Our target was a MarR family DNA-binding transcriptional regulator from Actinomycetes.

Target sequence: MPSASTDAPARLSEDQQRSWSSVATLLMTLPATLDAQLRTDAGLNLFEYHVLVALGEAPDRTLGMSDLAALSRGSLSRLSHAVGRLERAGLVERSACSSGRRRMEARLTGAGWDKLVATAPGHVREVRRLVVDALDDRQLEALGVAADVVVRAIDPALACGERVSGCGPLAASGASGAVESAQQGR

Starting minibinder sequence: MYLTVEQLKKILRLYLKYMFNEMKDYLDDNDDDMDEEEKQEFIEEYYDEFSFDVLYYLLVQSPYMTPEERSDILEEFLELFGIKIDDYLDN

Structure prediction before any mutation:
Amino acid sequence: MPSASTDAPARLSEDQQRSWSSVATLLMTLPATLDAQLRTDAGLNLFEYHVLVALGEAPDRTLGMSDLAALSRGSLSRLSHAVGRLERAGLVERSACSSGRRRMEARLTGAGWDKLVATAPGHVREVRRLVVDALDDRQLEALGVAADVVVRAIDPALACGERVSGCGPLAASGASGAVESAQQGR
Amino acid sequence: MYLTVEQLKKILRLYLKYMFNEMKDYLDDNDDDMDEEEKQEFIEEYYDEFSFDVLYYLLVQSPYMTPEERSDILEEFLELFGIKIDDYLDN
């Protein structure tokens, strides 16, 4: 069909629509594929893995529940259930931040750290297989830049993640933190 | 980029599996804390949230499909999703 008239609201061009269709397909498939890998290899779902990574990168391996919720899909209910599962597995511990308040924090246990370290290499290998090694260097850089631009358009604070730990889905690599820590510990 | 009907169905089944597995994780964690009505309400909330994601995705793909193809894909997804919900409620 021909384009909308000059008086109508703007529509996506054919090329813009194709690009958006590709992005939508990526968003529909990538998290589901990574979730399946984590379930098979580690017995974790994707959201639980992201919680462990966020805690592992945090100072003293501790974050407030509100900070963790900012890293989630915006659901405190989903976060509470995930932390509960991780706590029952002995990987995370919850405690009150201050008396008389409803503020809680979560801490990664020694077993949680061991689980994260054991799980991260396989997960990074899957990220490489699906994304990093499927693209050349120019494509990967362009994807990262484009993703950053979009995230900042959604919410400038999300692009920084308040500098607590890891921003965005790809910042969930525990291997990166381990490498940086080794260099700094010299 | 154009996906075949079979590729679209495969993507939707992958997403359904992902959605159902996460829902199951949280229902199993709260089994002792919820009665059957509360479980049904929780399942219906998950169904509504993720069916919106599927409907939106099909809308994004719709310029590349005939109306018959859209109906075929949507009907199959809703049937498969309904079966999984019923199976869980029976357990």

Every structure and binding outcome here was computed by a model rather than measured.

## Mutant 1: Y57R

We began in the binder's second helix, where Tyr57 lay against the target's Ala24, Thr25 and Met28 and hydrogen-bonded to Thr25. Grafting Y57R onto the starting design greatly loosened its predicted grip. The model could no longer place the binder reliably. A flexible, charged arginine probably suited this largely nonpolar patch less well than a ring.

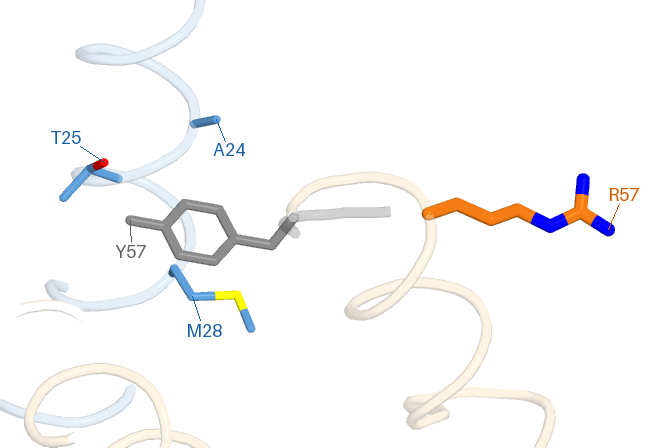
Y57R, overlaid on the earlier pose, with the old side chain gray, the new one orange, and the target's Ala24, Thr25 and Met28 blue. In every panel, a dashed line is a polar contact in that particular model; the discussion ignores those that don't recur across predictions.

## Mutant 2: Y18A, N30T, D53E, V60Y

In the binder's first helix, Tyr18 covered the target's Pro31, Ala32 and Asp35, and Asn30 hydrogen-bonded to His81. In its second, Asp53 grazed the target's Met28, while Val60 met Trp20 and Ser21. Predicted affinity came out about level, so we kept the starting design. Ala18 lost the target's Pro31 and Thr30 lost His81, but Tyr60's backbone bonded to Gln17. Gains and losses may have cancelled.

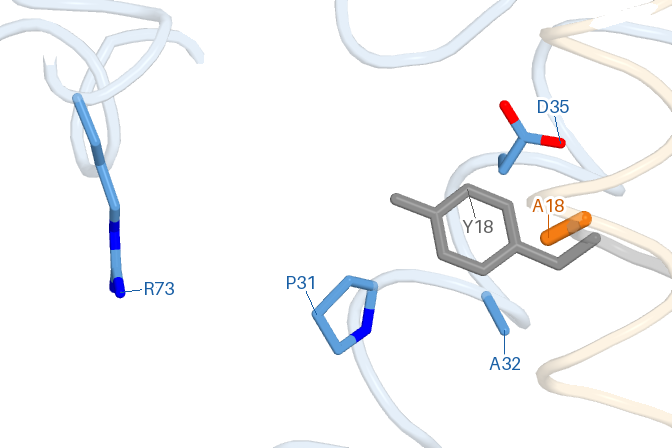
Y18A near the target's Pro31, Ala32 and Asp35.

## Mutant 3: V60A

Here only the binder's Val60 changed, beside the target's Trp20 and Ser21. With V60A, we saw much tighter predicted binding, and this became the running best. Ala60 still touched Trp20, and its backbone hydrogen-bonded to Gln17 and Ser21. Farther away, the binder's Tyr26 gained the target's Asn45 and Ala82, and Phe42 reached His81. Tyrosine had also allowed the Gln17 bond, so shedding valine's branched shape, awkward in a helix, may have mattered as well as size.

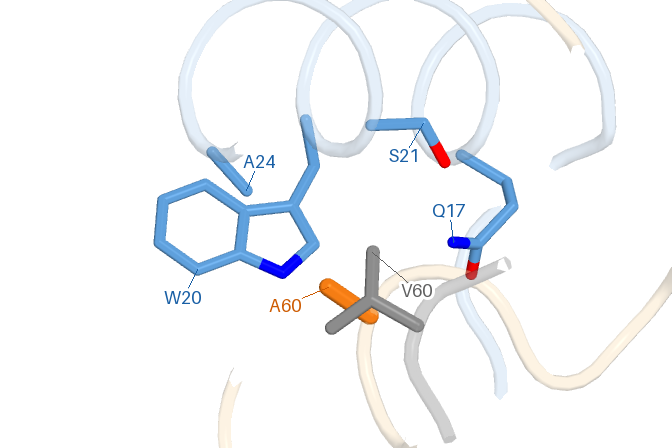
V60A among the target's Gln17, Trp20, Ser21 and Ala24.

## Mutant 4: Q61L

The binder's neighboring Gln61, initially hydrogen-bonded to the target's Ser21 and Thr25, now only brushed them. The computed effect of Q61L was strongly unfavorable. No dependable pose emerged. Those light contacts hardly explained it, though leucine's inability to bond with the target's hydroxyls may have contributed.

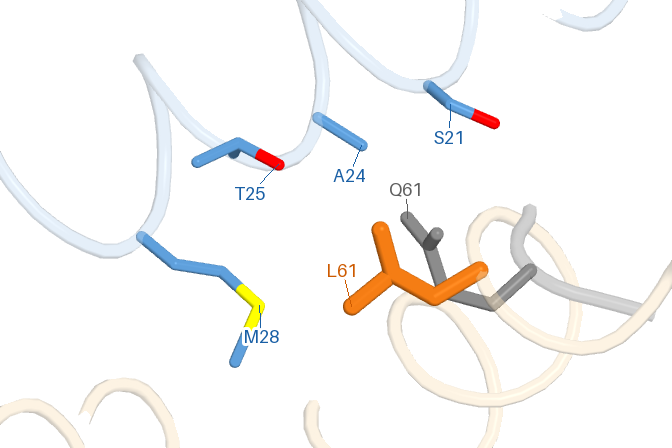
Q61L facing the target's Ser21, Ala24, Thr25 and Met28.

## Mutant 5: Y18R

We returned to the binder's Tyr18, over the target's Pro31, Ala32 and Asp35. Y18R was predicted to make a worse binder. Arginine touched the same residues, with no salt bridge to Asp35. Since alanine had been tolerated within a combination, the trouble may have been an unpaired charge more than the missing ring.

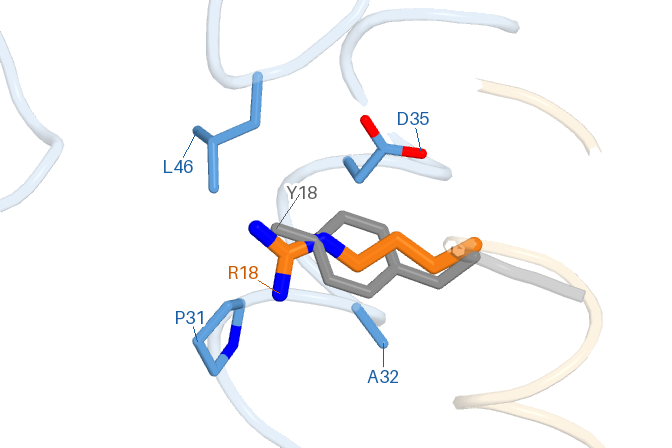
Y18R beside the target's Pro31, Ala32 and Asp35.

## Mutant 6: L55N, Y56H, S71D

The binder's Tyr56 rested on the target's Trp20, while nearby Leu55 and the third helix's Ser71 had no lasting target contact. Adding these mutations to the running best improved its modelled grip, and we carried all three forward. None of the new side chains held on to the target, so the contacts left the gain unexplained.

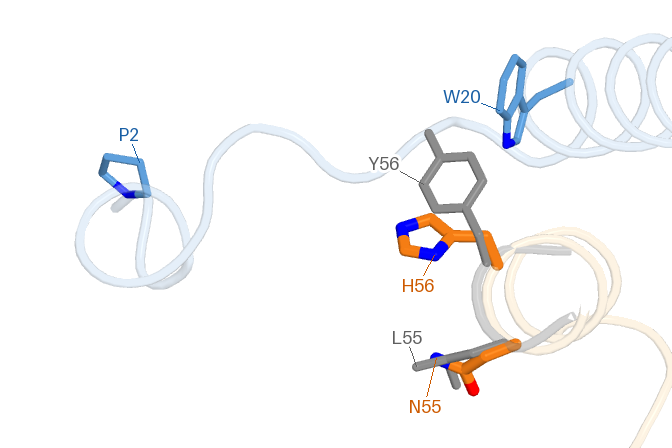
Y56H and L55N with the target's Pro2 and Trp20.

## Mutant 7: L3K, N21W, D33E, F42W

The binder's Leu3, in its opening loop, skimmed the target's Thr25. Asn21 met the target's Arg39, Asp33 formed a salt bridge with Arg88, and Phe42 leaned on His81. The result was a large loss of predicted affinity. Lys3 bonded to the target's Thr25 and Trp21 still touched Arg39, but Glu33 and Trp42 lost their partners. The binder's Tyr26 also left Asn45, Ala82 and Arg85. Disruption around the target's His81 to Arg88 seemed a likely cause, though no single mutation could be blamed.

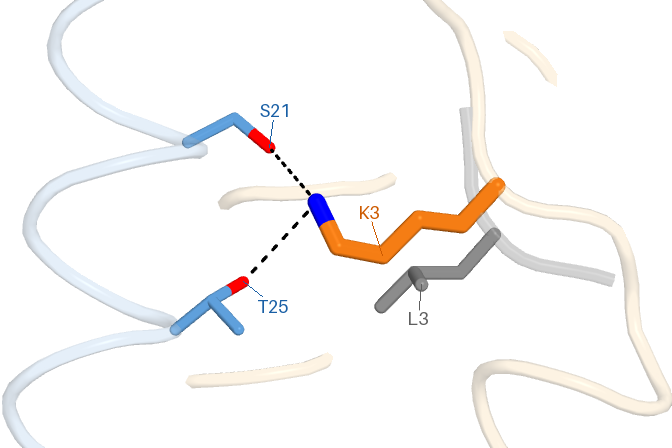
L3K near the target's Ser21 and Thr25.

## Mutant 8: L3I, Q61I, Y64F

The binder's Gln61 now bonded to the backbone of the target's Ser21, while Leu3 grazed Thr25 and Tyr64 grazed Arg18 and Ser21. When we introduced these mutations, predicted binding loosened. Ile3 lost contact, Phe64 settled against the target's Gln17, and Ile61 merely brushed Ser21. The lost hydrogen bond was a plausible culprit, echoing Q61L.

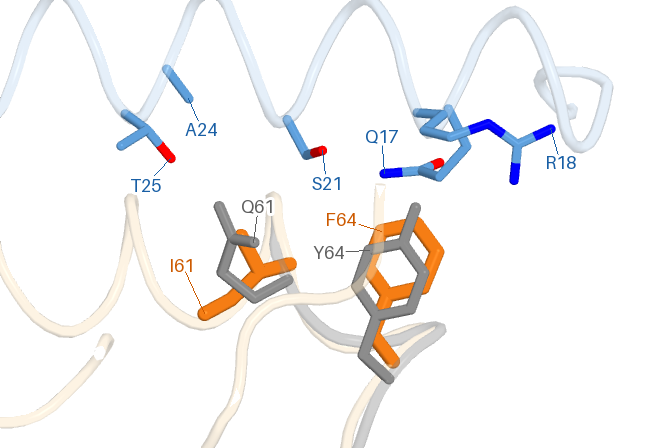
Q61I and Y64F near the target's Gln17, Arg18, Ser21 and Thr25.

## Mutant 9: V5K, K24R, D29A, P63L

The binder's Asp29 lay against the target's Arg85 and held Arg88 through a salt bridge and a backbone hydrogen bond. Pro63 touched the target's Gln17, while Val5 and Lys24 had no steady partners. The modelled effect was favorable, giving a new running best with all four mutations. Ala29 kept the packing and backbone bond without the salt bridge, Leu63 added the target's Glu14, and Lys5 and Arg24 remained unengaged. Broader packing and helix-friendly residues may have helped, but we could not divide the credit.

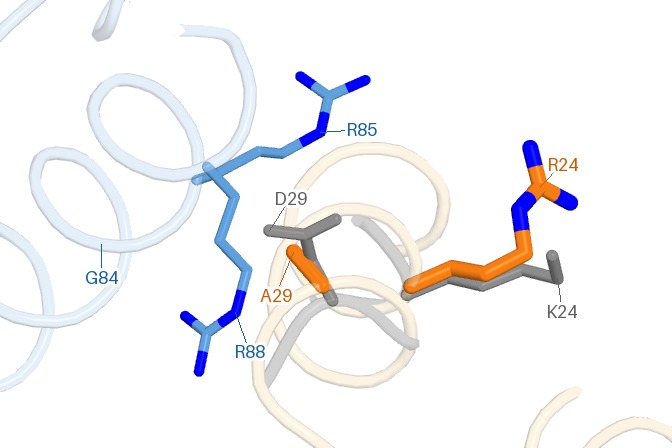
D29A and K24R with the target's Gly84, Arg85 and Arg88.

## Mutant 10: M1L, D35S, I43V

The binder's Met1 made backbone bonds to the target's Arg18 and Ser22 and touched Ser22 and Thr25. Asp35 and Ile43 of the binder made no persistent contact. The model rated this change roughly neutral, and we left it behind. Leu1 kept the Ser22 bond and Thr25 contact, which perhaps sufficed.

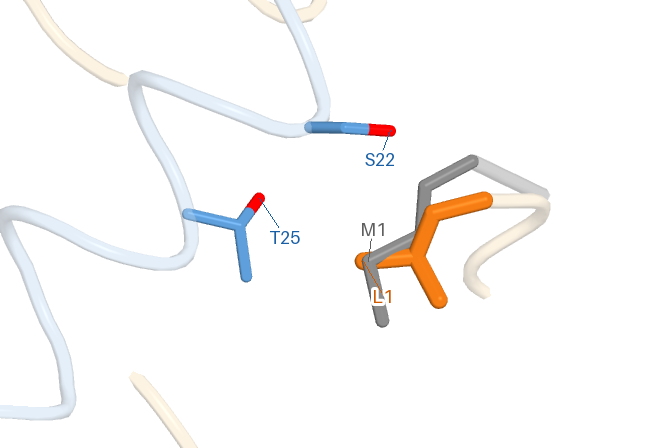
M1L beside the target's Ser22 and Thr25.

## Mutant 11: A60P, Q61R, L63W, Y64F

In the binder's second helix, Ala60 engaged the target's Gln17 and Trp20, Gln61 bonded to Ser21, Leu63 covered Glu14 and Gln17, and Tyr64 skimmed Arg18 and Ser21. Grafting in these mutations sharply weakened the predicted grip. The binder's position became uncertain. Proline may have distorted the helix, or the larger side chains crowded the interface.

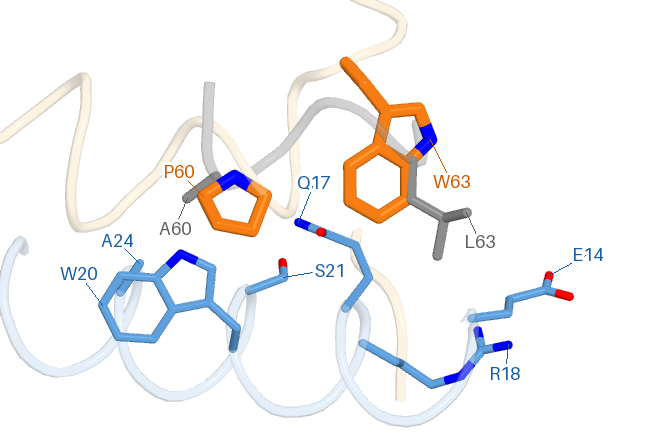
A60P and L63W, overlaid on the earlier pose, near the target's Glu14, Gln17, Trp20 and Ser21.

## Mutant 12: Y2T, I11L, D33W, V54H

The binder's Ile11 sat against the target's Met28 and Thr29, Val54 grazed Met28, and Asp33 paired with Arg88. Tyr2 had no regular partner. Predicted affinity fell steeply, with no trustworthy pose. Reshaping the Met28 contact or removing the acid facing Arg88 could each have contributed.

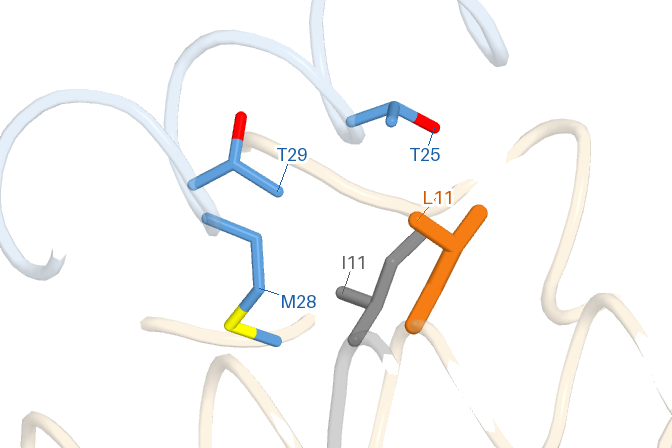
I11L, overlaid on the earlier pose, by the target's Thr25, Met28 and Thr29.

## Mutant 13: M1S, M34L, E45Q, Y57S

The binder's Met1 held the target's Arg18, Ser22 and Thr25, Met34 touched His81, and Glu45 bonded to Ser77. Tyr57 still covered the target's Ala24, Thr25 and Met28. With these mutations in place, we saw far looser predicted binding. The model settled on no convincing arrangement. Given Y57R, losing that ring was the leading suspect, although it was not isolated here.

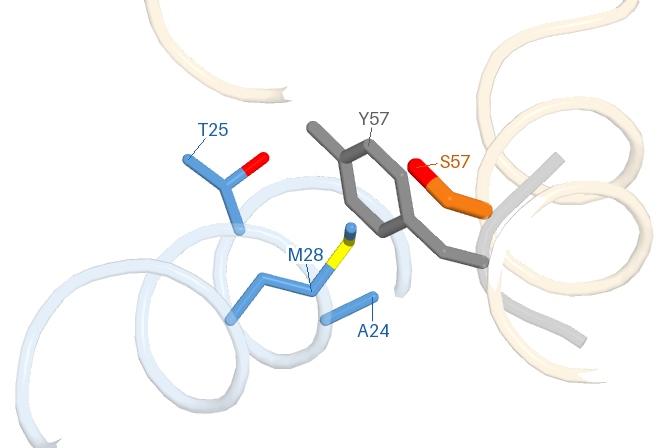
Y57S facing the target's Ala24, Thr25 and Met28.

## Mutant 14: L59Y

The binder's Leu59, in the second helix, made only glancing contact with the target's Gln17. The computed effect of L59Y was negligible, and the running best stood. Tyrosine touched Gln17 just as lightly, suggesting a peripheral position.

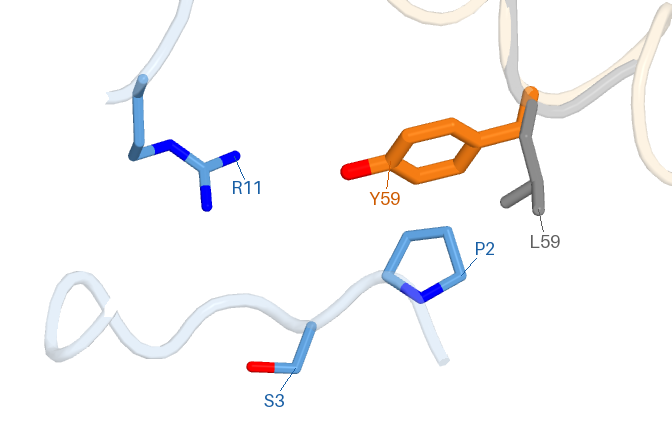
L59Y with the target's Pro2, Ser3 and Arg11.

## Mutant 15: S62K

The binder's Ser62 also skirted the target's Gln17. S62K was predicted to be about neutral and was not kept. Lysine rested against Gln17 and the binder's Ala60 regained its bond to Ser21, but Glu45 and Gln61 lost theirs to the target's Ser77 and Ser21. These shifts perhaps balanced out.

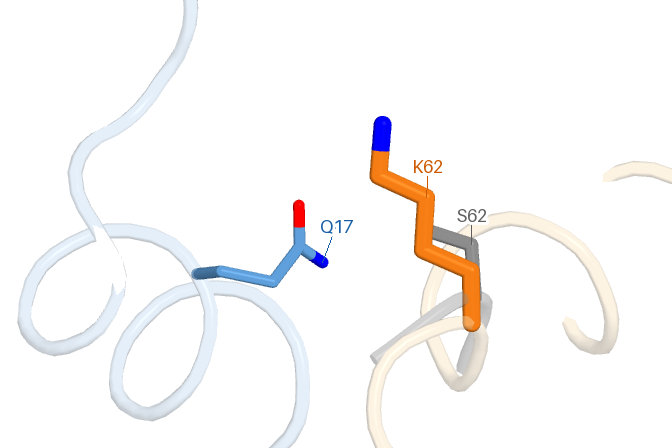
S62K beside the target's Gln17.

## What the predictions favored

Mutant 9 was the overall best, with a confidently modelled interface and far stronger predicted binding than the start. It carried V5K, K24R, D29A, L55N, Y56H, V60A, P63L and S71D.

Final sequence: MYLTKEQLKKILRLYLKYMFNEMRDYLDANDDDMDEEEKQEFIEEYYDEFSFDVNHYLLAQSLYMTPEERDDILEEFLELFGIKIDDYLDN

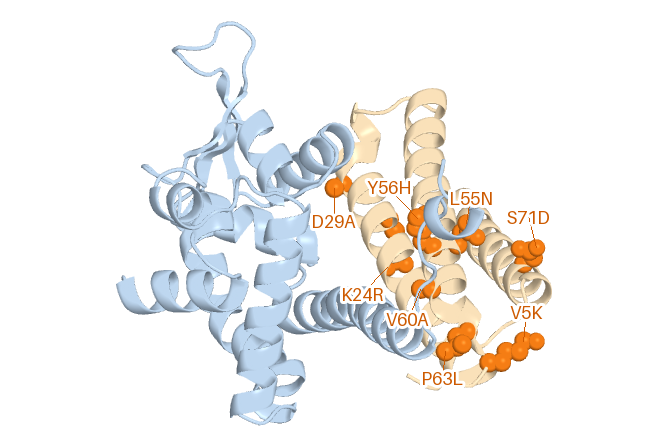
The final complex, with the target pale blue, the binder pale orange and mutated side chains as orange spheres.

The predictions favored nonpolar cover for the target's Ala24 to Ala32, supplied by the binder's Ile11, Leu14, Tyr15, Tyr18 and especially Tyr57. Against the target's Gln17, Trp20 and Ser21, they favored a small alanine at binder position 60 and a hydrogen-bonding glutamine at 61.

The target's Arg39, Arg78, Arg85 and Arg88 were met by the binder's acidic Glu22, Asp25, Asp32 and Asp33, while Tyr26, Asn30, Met34 and Phe42 surrounded the target's His81. Most of these were never tested individually, and an acid at binder position 29 appeared dispensable.

On the binder, the predictions argued against arginine at 18 or 57, leucine and probably isoleucine at 61 and, more tentatively, changes that broke the contacts with the target's His81 and Arg88 together.